# Editing a minibinder against phage gp6-like head-tail connector protein

The target was the phage gp6-like head-tail connector protein.

Target sequence: MLTLEQAREALRLDNTDNDDIITGLLAAIPDYIELCTGIPAEAQKTEPLADTAGKFILTLWYHAERVDADKIQRTIDSLLKTLQLKAERG

Starting binder sequence: SNEKIEELAEEFVNYAPDEEKKEIKREIAEEAAEESDSVEEFQEKLLEKILDTDYAIDFLGHYAGVFGLSAEEILEILDEI

Modelled complex:
Amino acid sequence: MLTLEQAREALRLDNTDNDDIITGLLAAIPDYIELCTGIPAEAQKTEPLADTAGKFILTLWYHAERVDADKIQRTIDSLLKTLQLKAERG
Amino acid sequence: SNEKIEELAEEFVNYAPDEEKKEIKREIAEEAAEESDSVEEFQEKLLEKILDTDYAIDFLGHYAGVFGLSAEEILEILDEI
């Protein structure tokens, strides 16, 4: 999944002041993806689409006021549905 | 080749949750395939047709899964919707 350094890059942060918050979000994201798709965290590690979905989830949860939340949420929903269908087929 | 294009088109179509959307996806995938001589061209044509539907965001997720788009690539496309 995402490293703390990768998370800072995705969020466009240039310091470590918010690392505790980000660490909490990064710990929660695999559980949320599993809840939505049934894919356990270990299986997510080898699925690039899970990393993509995770970046969108992180961005929404961290920067909600700075993004078009409705559009990002719909994108997350579409990505998670695709993940679910991909896992069921293969 | 045409075999790979057909494989990708079928994958895109099969991510549909219902028959109405599946038929719409089949139509645009078939049109994109007919207009294309390579996978790269098919990818570009299919995206154009997706963006012209009322379901662009929903189909974009399926498209991203088929072609392995990064989050940054998806964000760039979302700016057009």

All structures and changes in binding were predicted computationally, and none was confirmed by measurement.

## The contacts around target Phe56 and Ser78

The first design changed the binder by Glu11Arg, Ala71Ile and Leu78Gln. With these edits in place, it was predicted to bind far more loosely than the starting design, which remained the baseline. Binder Ala71 had rested against target Lys55 and Phe56, and Leu78 against target Phe56, Lys71 and Thr75, while Glu11 only grazed target Arg89. No reliable bound structure emerged. Crowding at position 71 or lost nonpolar packing at 78 could have been responsible.

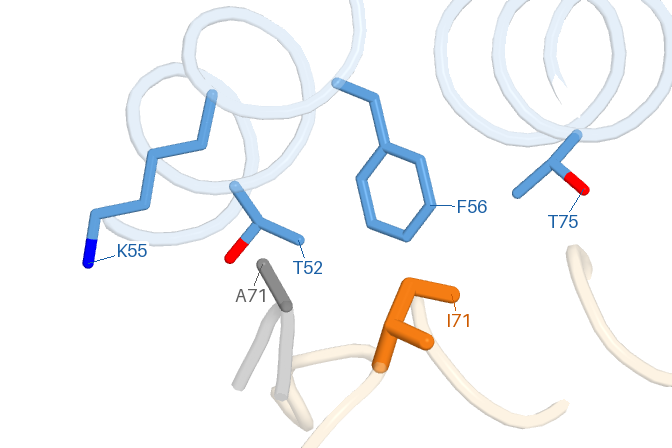
Ala71Ile laid onto the earlier pose, with the old side chain gray, the new one orange, and target Thr52, Lys55, Phe56 and Thr75 blue. Throughout, dashed lines are the polar contacts of just the one model drawn; only those that persist from model to model count as bonds in the text.

Carrying Tyr15Leu, Gly61Ala and Ile74Val, the binder was expected to attach far more firmly, and all three edits entered the baseline. In a binder loop, Leu15 kept tyrosine's contacts with target Leu85 and Lys86 but gave up Thr82. On helix 4, Ala61 packed against target Ser78 and Leu79, where glycine had made a backbone hydrogen bond to Ser78. On helix 5, Val74 still met target Phe56.

Nearby, binder Asp58 traded its backbone hydrogen bond with target Ser78 for a side-chain one, His62 settled against target Thr82, and Gly65 gained a backbone hydrogen bond with target Lys86. Alanine may have filled a small gap and steadied the helix, but no edit was tested alone.

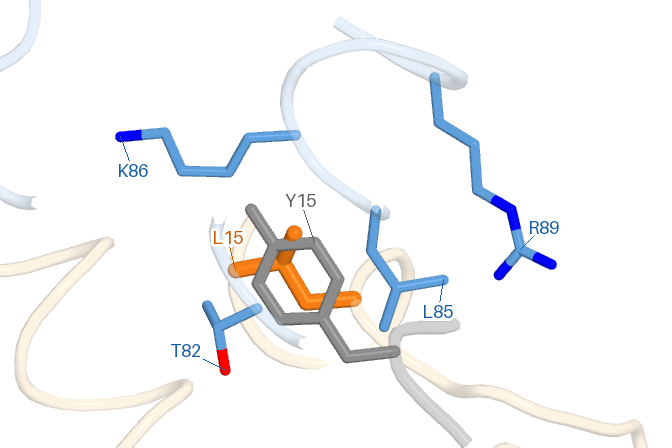
Tyr15Leu with target Thr82, Leu85, Lys86 and Arg89.

## Binder helix 4 and the loop at position 15

By the model's reckoning, Leu15Asn with Asp58Gln made a much weaker binder than the new baseline. The design could not be placed confidently on the target. Polar asparagine probably suited target Leu85 poorly, and glutamine may have been too long to keep the hydrogen bond to target Ser78.

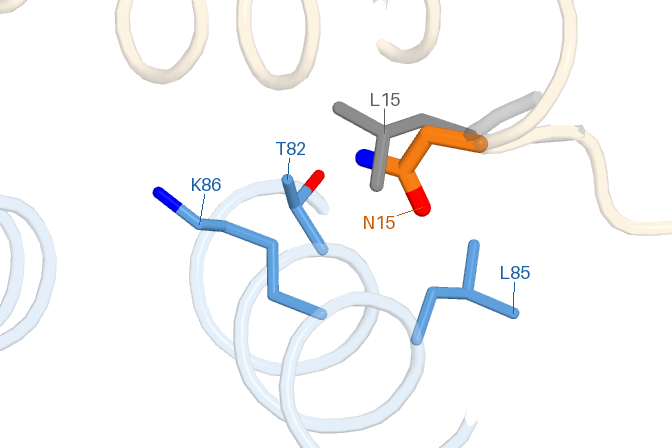
Leu15Asn laid onto the earlier pose, near target Thr82, Leu85 and Lys86.

Modeling suggested that Ile57Ser, Ala61Tyr and Ala64Trp together cost much affinity. Binder Ile57 had lain against target Arg74 and Thr75, a surface serine would struggle to cover. The other edits put large rings where alanines had met target Ser78 and Leu79 or brushed target Leu49. Crowding was plausible, though there was no trustworthy structure to show it.

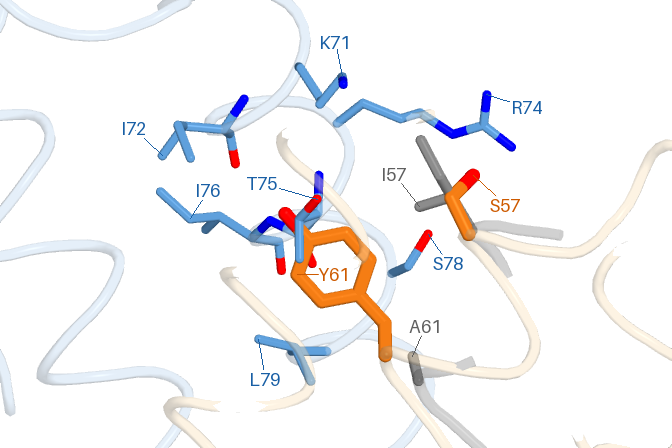
Ala61Tyr and Ile57Ser laid onto the earlier pose, near target Arg74, Thr75, Ser78 and Leu79.

For Leu15Phe with Ile81Leu, the predicted outcome was much looser binding. The binder took a different pose, in which Phe15 lay against target Phe56, Lys71, Ile72 and Thr75 instead of Leu85 and Lys86. The binder's last residue, now Leu81, lost its backbone hydrogen bond with target Lys71. The ring's new contacts apparently did not make up for losing the old arrangement.

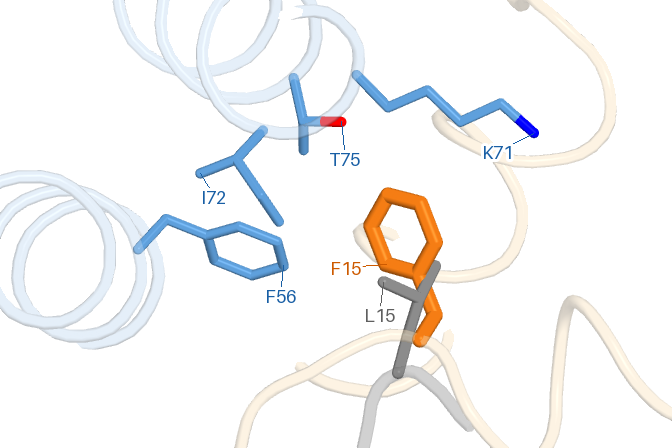
Leu15Phe near target Phe56, Lys71, Ile72 and Thr75, with the old binder laid onto the new pose.

Once Ala64Tyr and Ile81Tyr were introduced, computed binding fell far below the baseline. No convincing complex formed. Tyrosine may have been too bulky beside target Leu49, or may have disturbed the binder's terminal contact with target Lys71.

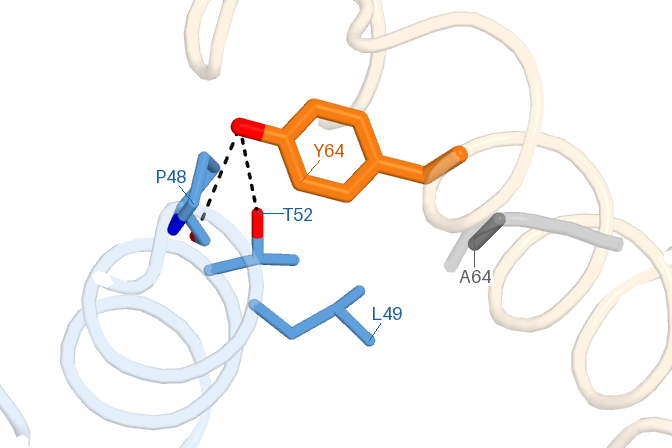
Ala64Tyr with target Pro48, Leu49 and Thr52.

Carrying Pro17Asn, Ala64Thr and Gly65Leu, the binder was predicted to hold much less firmly, and its placement was uncertain. Binder Pro17 and Ala64 had only skimmed target Leu85 and Leu49, respectively, whereas Gly65 had made the backbone hydrogen bond with target Lys86. Glycine allows a close approach that leucine could have blocked.

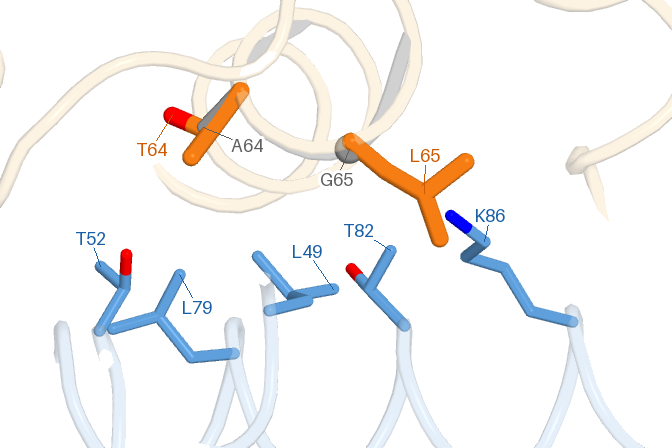
Gly65Leu and Ala64Thr laid onto the earlier pose, near target Leu49, Thr82 and Lys86.

The model also judged Pro17Ala with Gly65Glu a far weaker binder than the baseline. Glutamate might have paired with target Lys86, yet no dependable pose appeared. This again suggested little room at binder position 65, although Pro17 had changed both times.

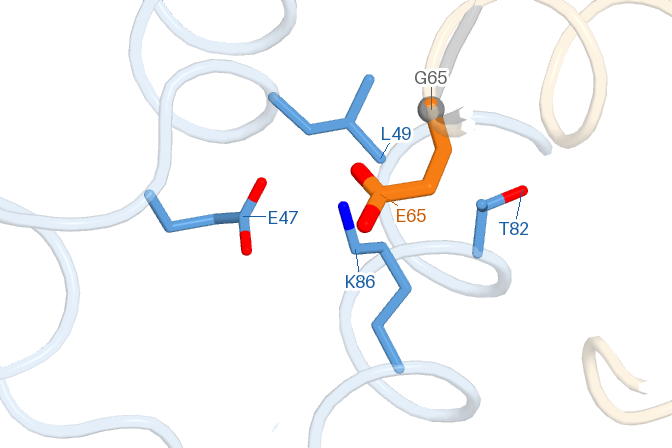
Gly65Glu laid onto the earlier pose, near target Glu47, Leu49, Thr82 and Lys86.

Modeling indicated a large loss of affinity upon Ala16Phe, Asp58Val and Glu72Gln. Binder Ala16 had made a backbone hydrogen bond with target Arg89, and Glu72 had lightly touched target Lys55. Valine could not reproduce aspartate's hydrogen bond to target Ser78, but without a credible pose the cause stayed open.

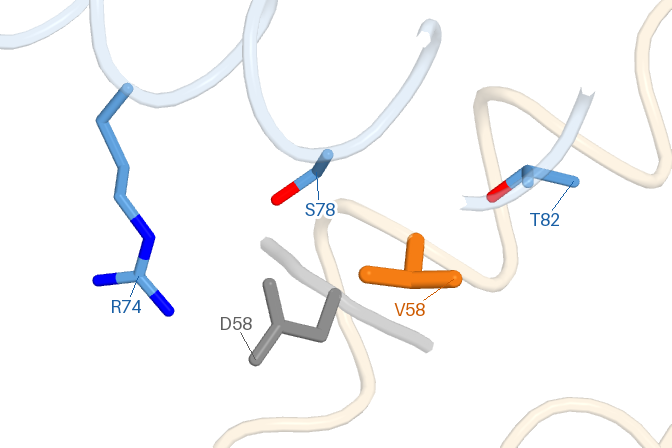
Asp58Val laid onto the earlier pose, near target Arg74, Ser78 and Thr82.

The prediction for Leu15Phe, Pro17Thr and Asp58Ile was much looser binding, with no settled position on the target. Isoleucine, like valine, offered target Ser78 no polar side chain. The two loop edits may also have upset the fit against target Leu85 and Lys86.

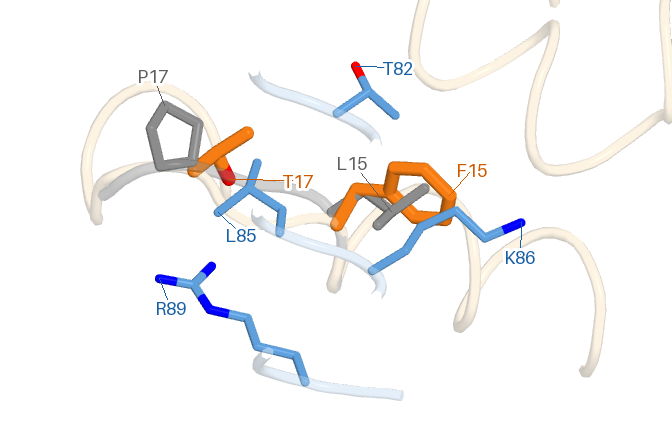
Leu15Phe and Pro17Thr laid onto the earlier pose, near target Leu85, Lys86 and Arg89.

With Asp58Asn, Ala61Gln and Leu75Tyr in place, the binder was expected to bind far more loosely. Its bound structure was unresolved. Asparagine could in principle still bond to target Ser78, so the trouble may equally have been added bulk at position 61, facing target Ser78 and Leu79, or at 75, facing target Phe56.

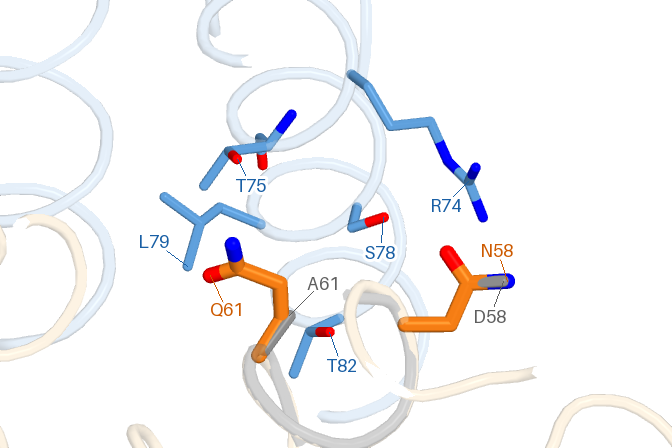
Ala61Gln and Asp58Asn laid onto the earlier pose, near target Thr75, Ser78 and Leu79.

## Binder helix 5 and the edges of the interface

Carrying Pro17Glu and Leu75Met, the binder was predicted to attach more firmly, and both edits joined the baseline. Binder Met75 kept leucine's contact with target Phe56 and also reached Ile72. Glu17 remained peripheral, grazing target Lys81 as well as Leu85. Methionine's flexible, unbranched chain offered a plausible explanation, though glutamate near a lysine could also have helped.

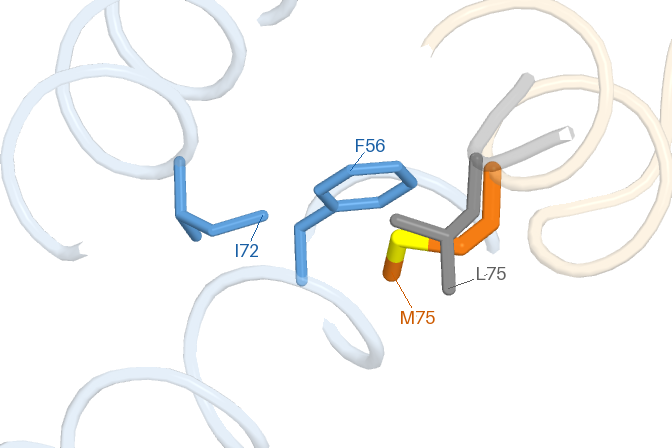
Leu75Met with target Phe56 and Ile72.

By the model's estimate, Asn14Trp, Asp58Gln and Ile81Gln gave a much weaker binder than this baseline. On helix 1, Trp14 lay against target Lys86 and Arg89, replacing a backbone hydrogen bond with Arg89, while binder Leu15 lost its packing against target Lys86. Gln58 scarcely reached target Ser78, and Gln81 lost an already faint contact with target Lys71. The added packing apparently could not repay these losses.

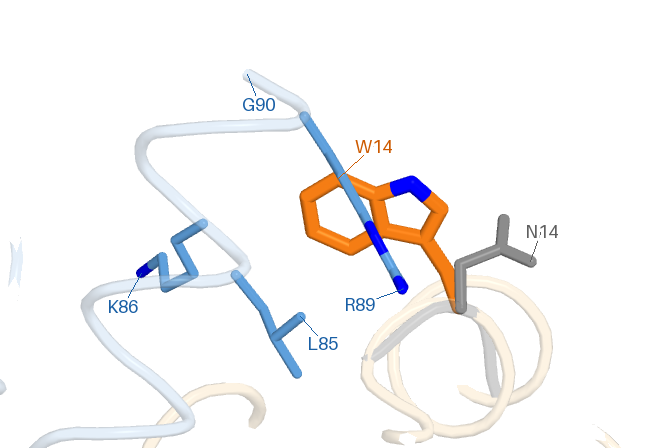
Asn14Trp with target Leu85, Lys86, Arg89 and Gly90.

Modeling suggested that, upon Glu10Gln and Asp37Ser, the binder retained about the same affinity, and neither edit was carried forward. These positions, on helix 1 and in a loop, had no lasting target contact before or after, which probably explained the tolerance.

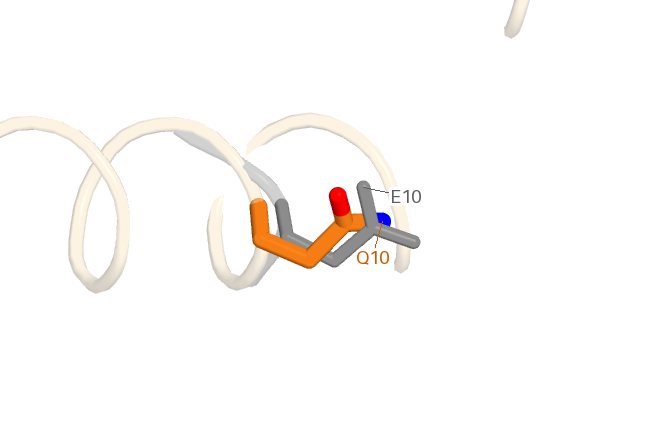
Glu10Gln, with no target residue close enough to be drawn.

For Gly68Asn with Ser70Thr, the computed outcome was far looser binding. In the loop before helix 5, position 68 gained a faint contact with target Lys55, and position 70 brushed target Phe56 instead of Thr52. The pose shifted: binder Asn14 lost its bond with target Arg89, and Leu15 left target Leu85 and Lys86 for Leu49. Binder Glu17 gained a hydrogen bond to target Thr82 and packing against Leu85, seemingly too little to compensate.

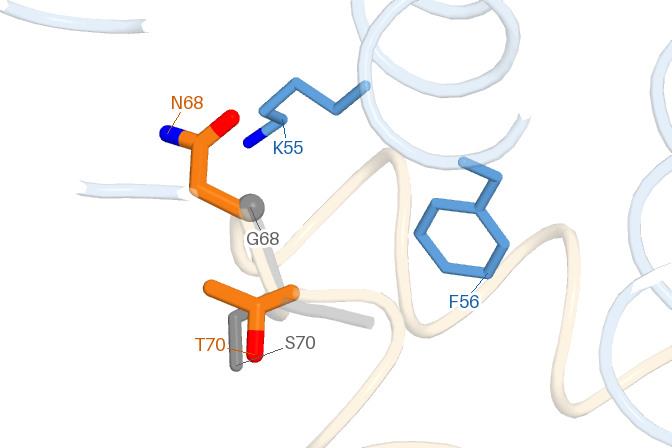
Ser70Thr and Gly68Asn near target Lys55 and Phe56, with the old binder laid onto the new pose.

Once Gly68Asn was paired with Glu10Gln instead, predicted binding was again far looser than the baseline. Binder Asn68 hydrogen-bonded to target Lys55 and His62 to target Thr82, but the pose shifted, with the same losses at binder Asn14 and Leu15. Since Glu10Gln had appeared harmless earlier, Gly68Asn was the likely cause. The loop may have needed glycine's backbone freedom.

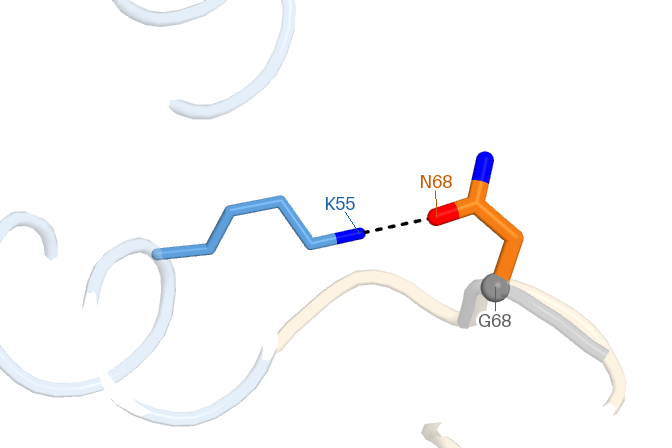
Gly68Asn near target Lys55, with the old binder laid onto the new pose.

Carrying Ala71Leu and Glu72Trp, the binder was expected to attach much less firmly, and no reliable pose was found. In the baseline, Ala71 nestled against target Thr52, Lys55 and Phe56, and Glu72 by now formed a salt bridge with target Lys55. Leucine probably overfilled the site, while tryptophan removed the charge.

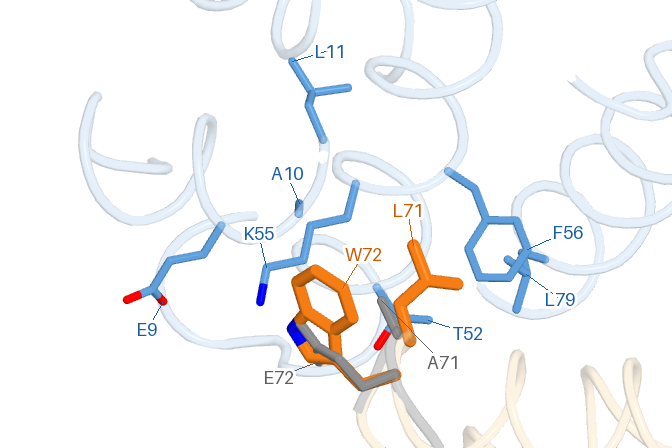
Glu72Trp and Ala71Leu laid onto the earlier pose, near target Thr52, Lys55 and Phe56.

## The interface as a whole

The best design carried Tyr15Leu, Pro17Glu, Gly61Ala, Ile74Val and Leu75Met, and was predicted to bind far better than the starting design.

Final binder sequence: SNEKIEELAEEFVNLAEDEEKKEIKREIAEEAAEESDSVEEFQEKLLEKILDTDYAIDFLAHYAGVFGLSAEEVMEILDEI

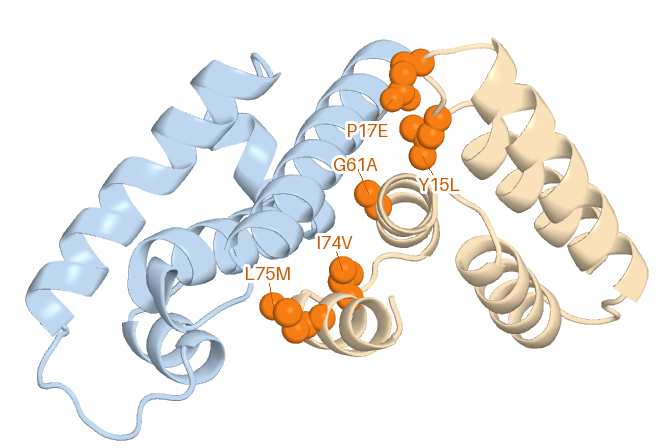
The final complex, with the target pale blue, the binder pale orange, and side chains that differ from the start as orange spheres.

The predictions favored nonpolar cover for target Phe56, supplied by binder Ala71, Val74, Met75 and Leu78, with acidic Glu72 beside target Lys55. On helix 4, they favored nonpolar Ile57 against target Arg74 and Thr75, a short hydrogen-bonding Asp58 and small Ala61 at target Ser78, and His62 against target Thr82. Farther along, they favored aliphatic Leu15 against target Leu85 and Lys86, flanked by backbone hydrogen bonds from binder Asn14 and Ala16 to target Arg89.

Designs fared poorly in the predictions when they put bulky side chains at binder positions 61, 64 or 71, replaced Asp58 or the glycines at 65 and 68, or made positions 15, 57 or 78 polar. Because the edits came in groups, each of these cautions remained an inference.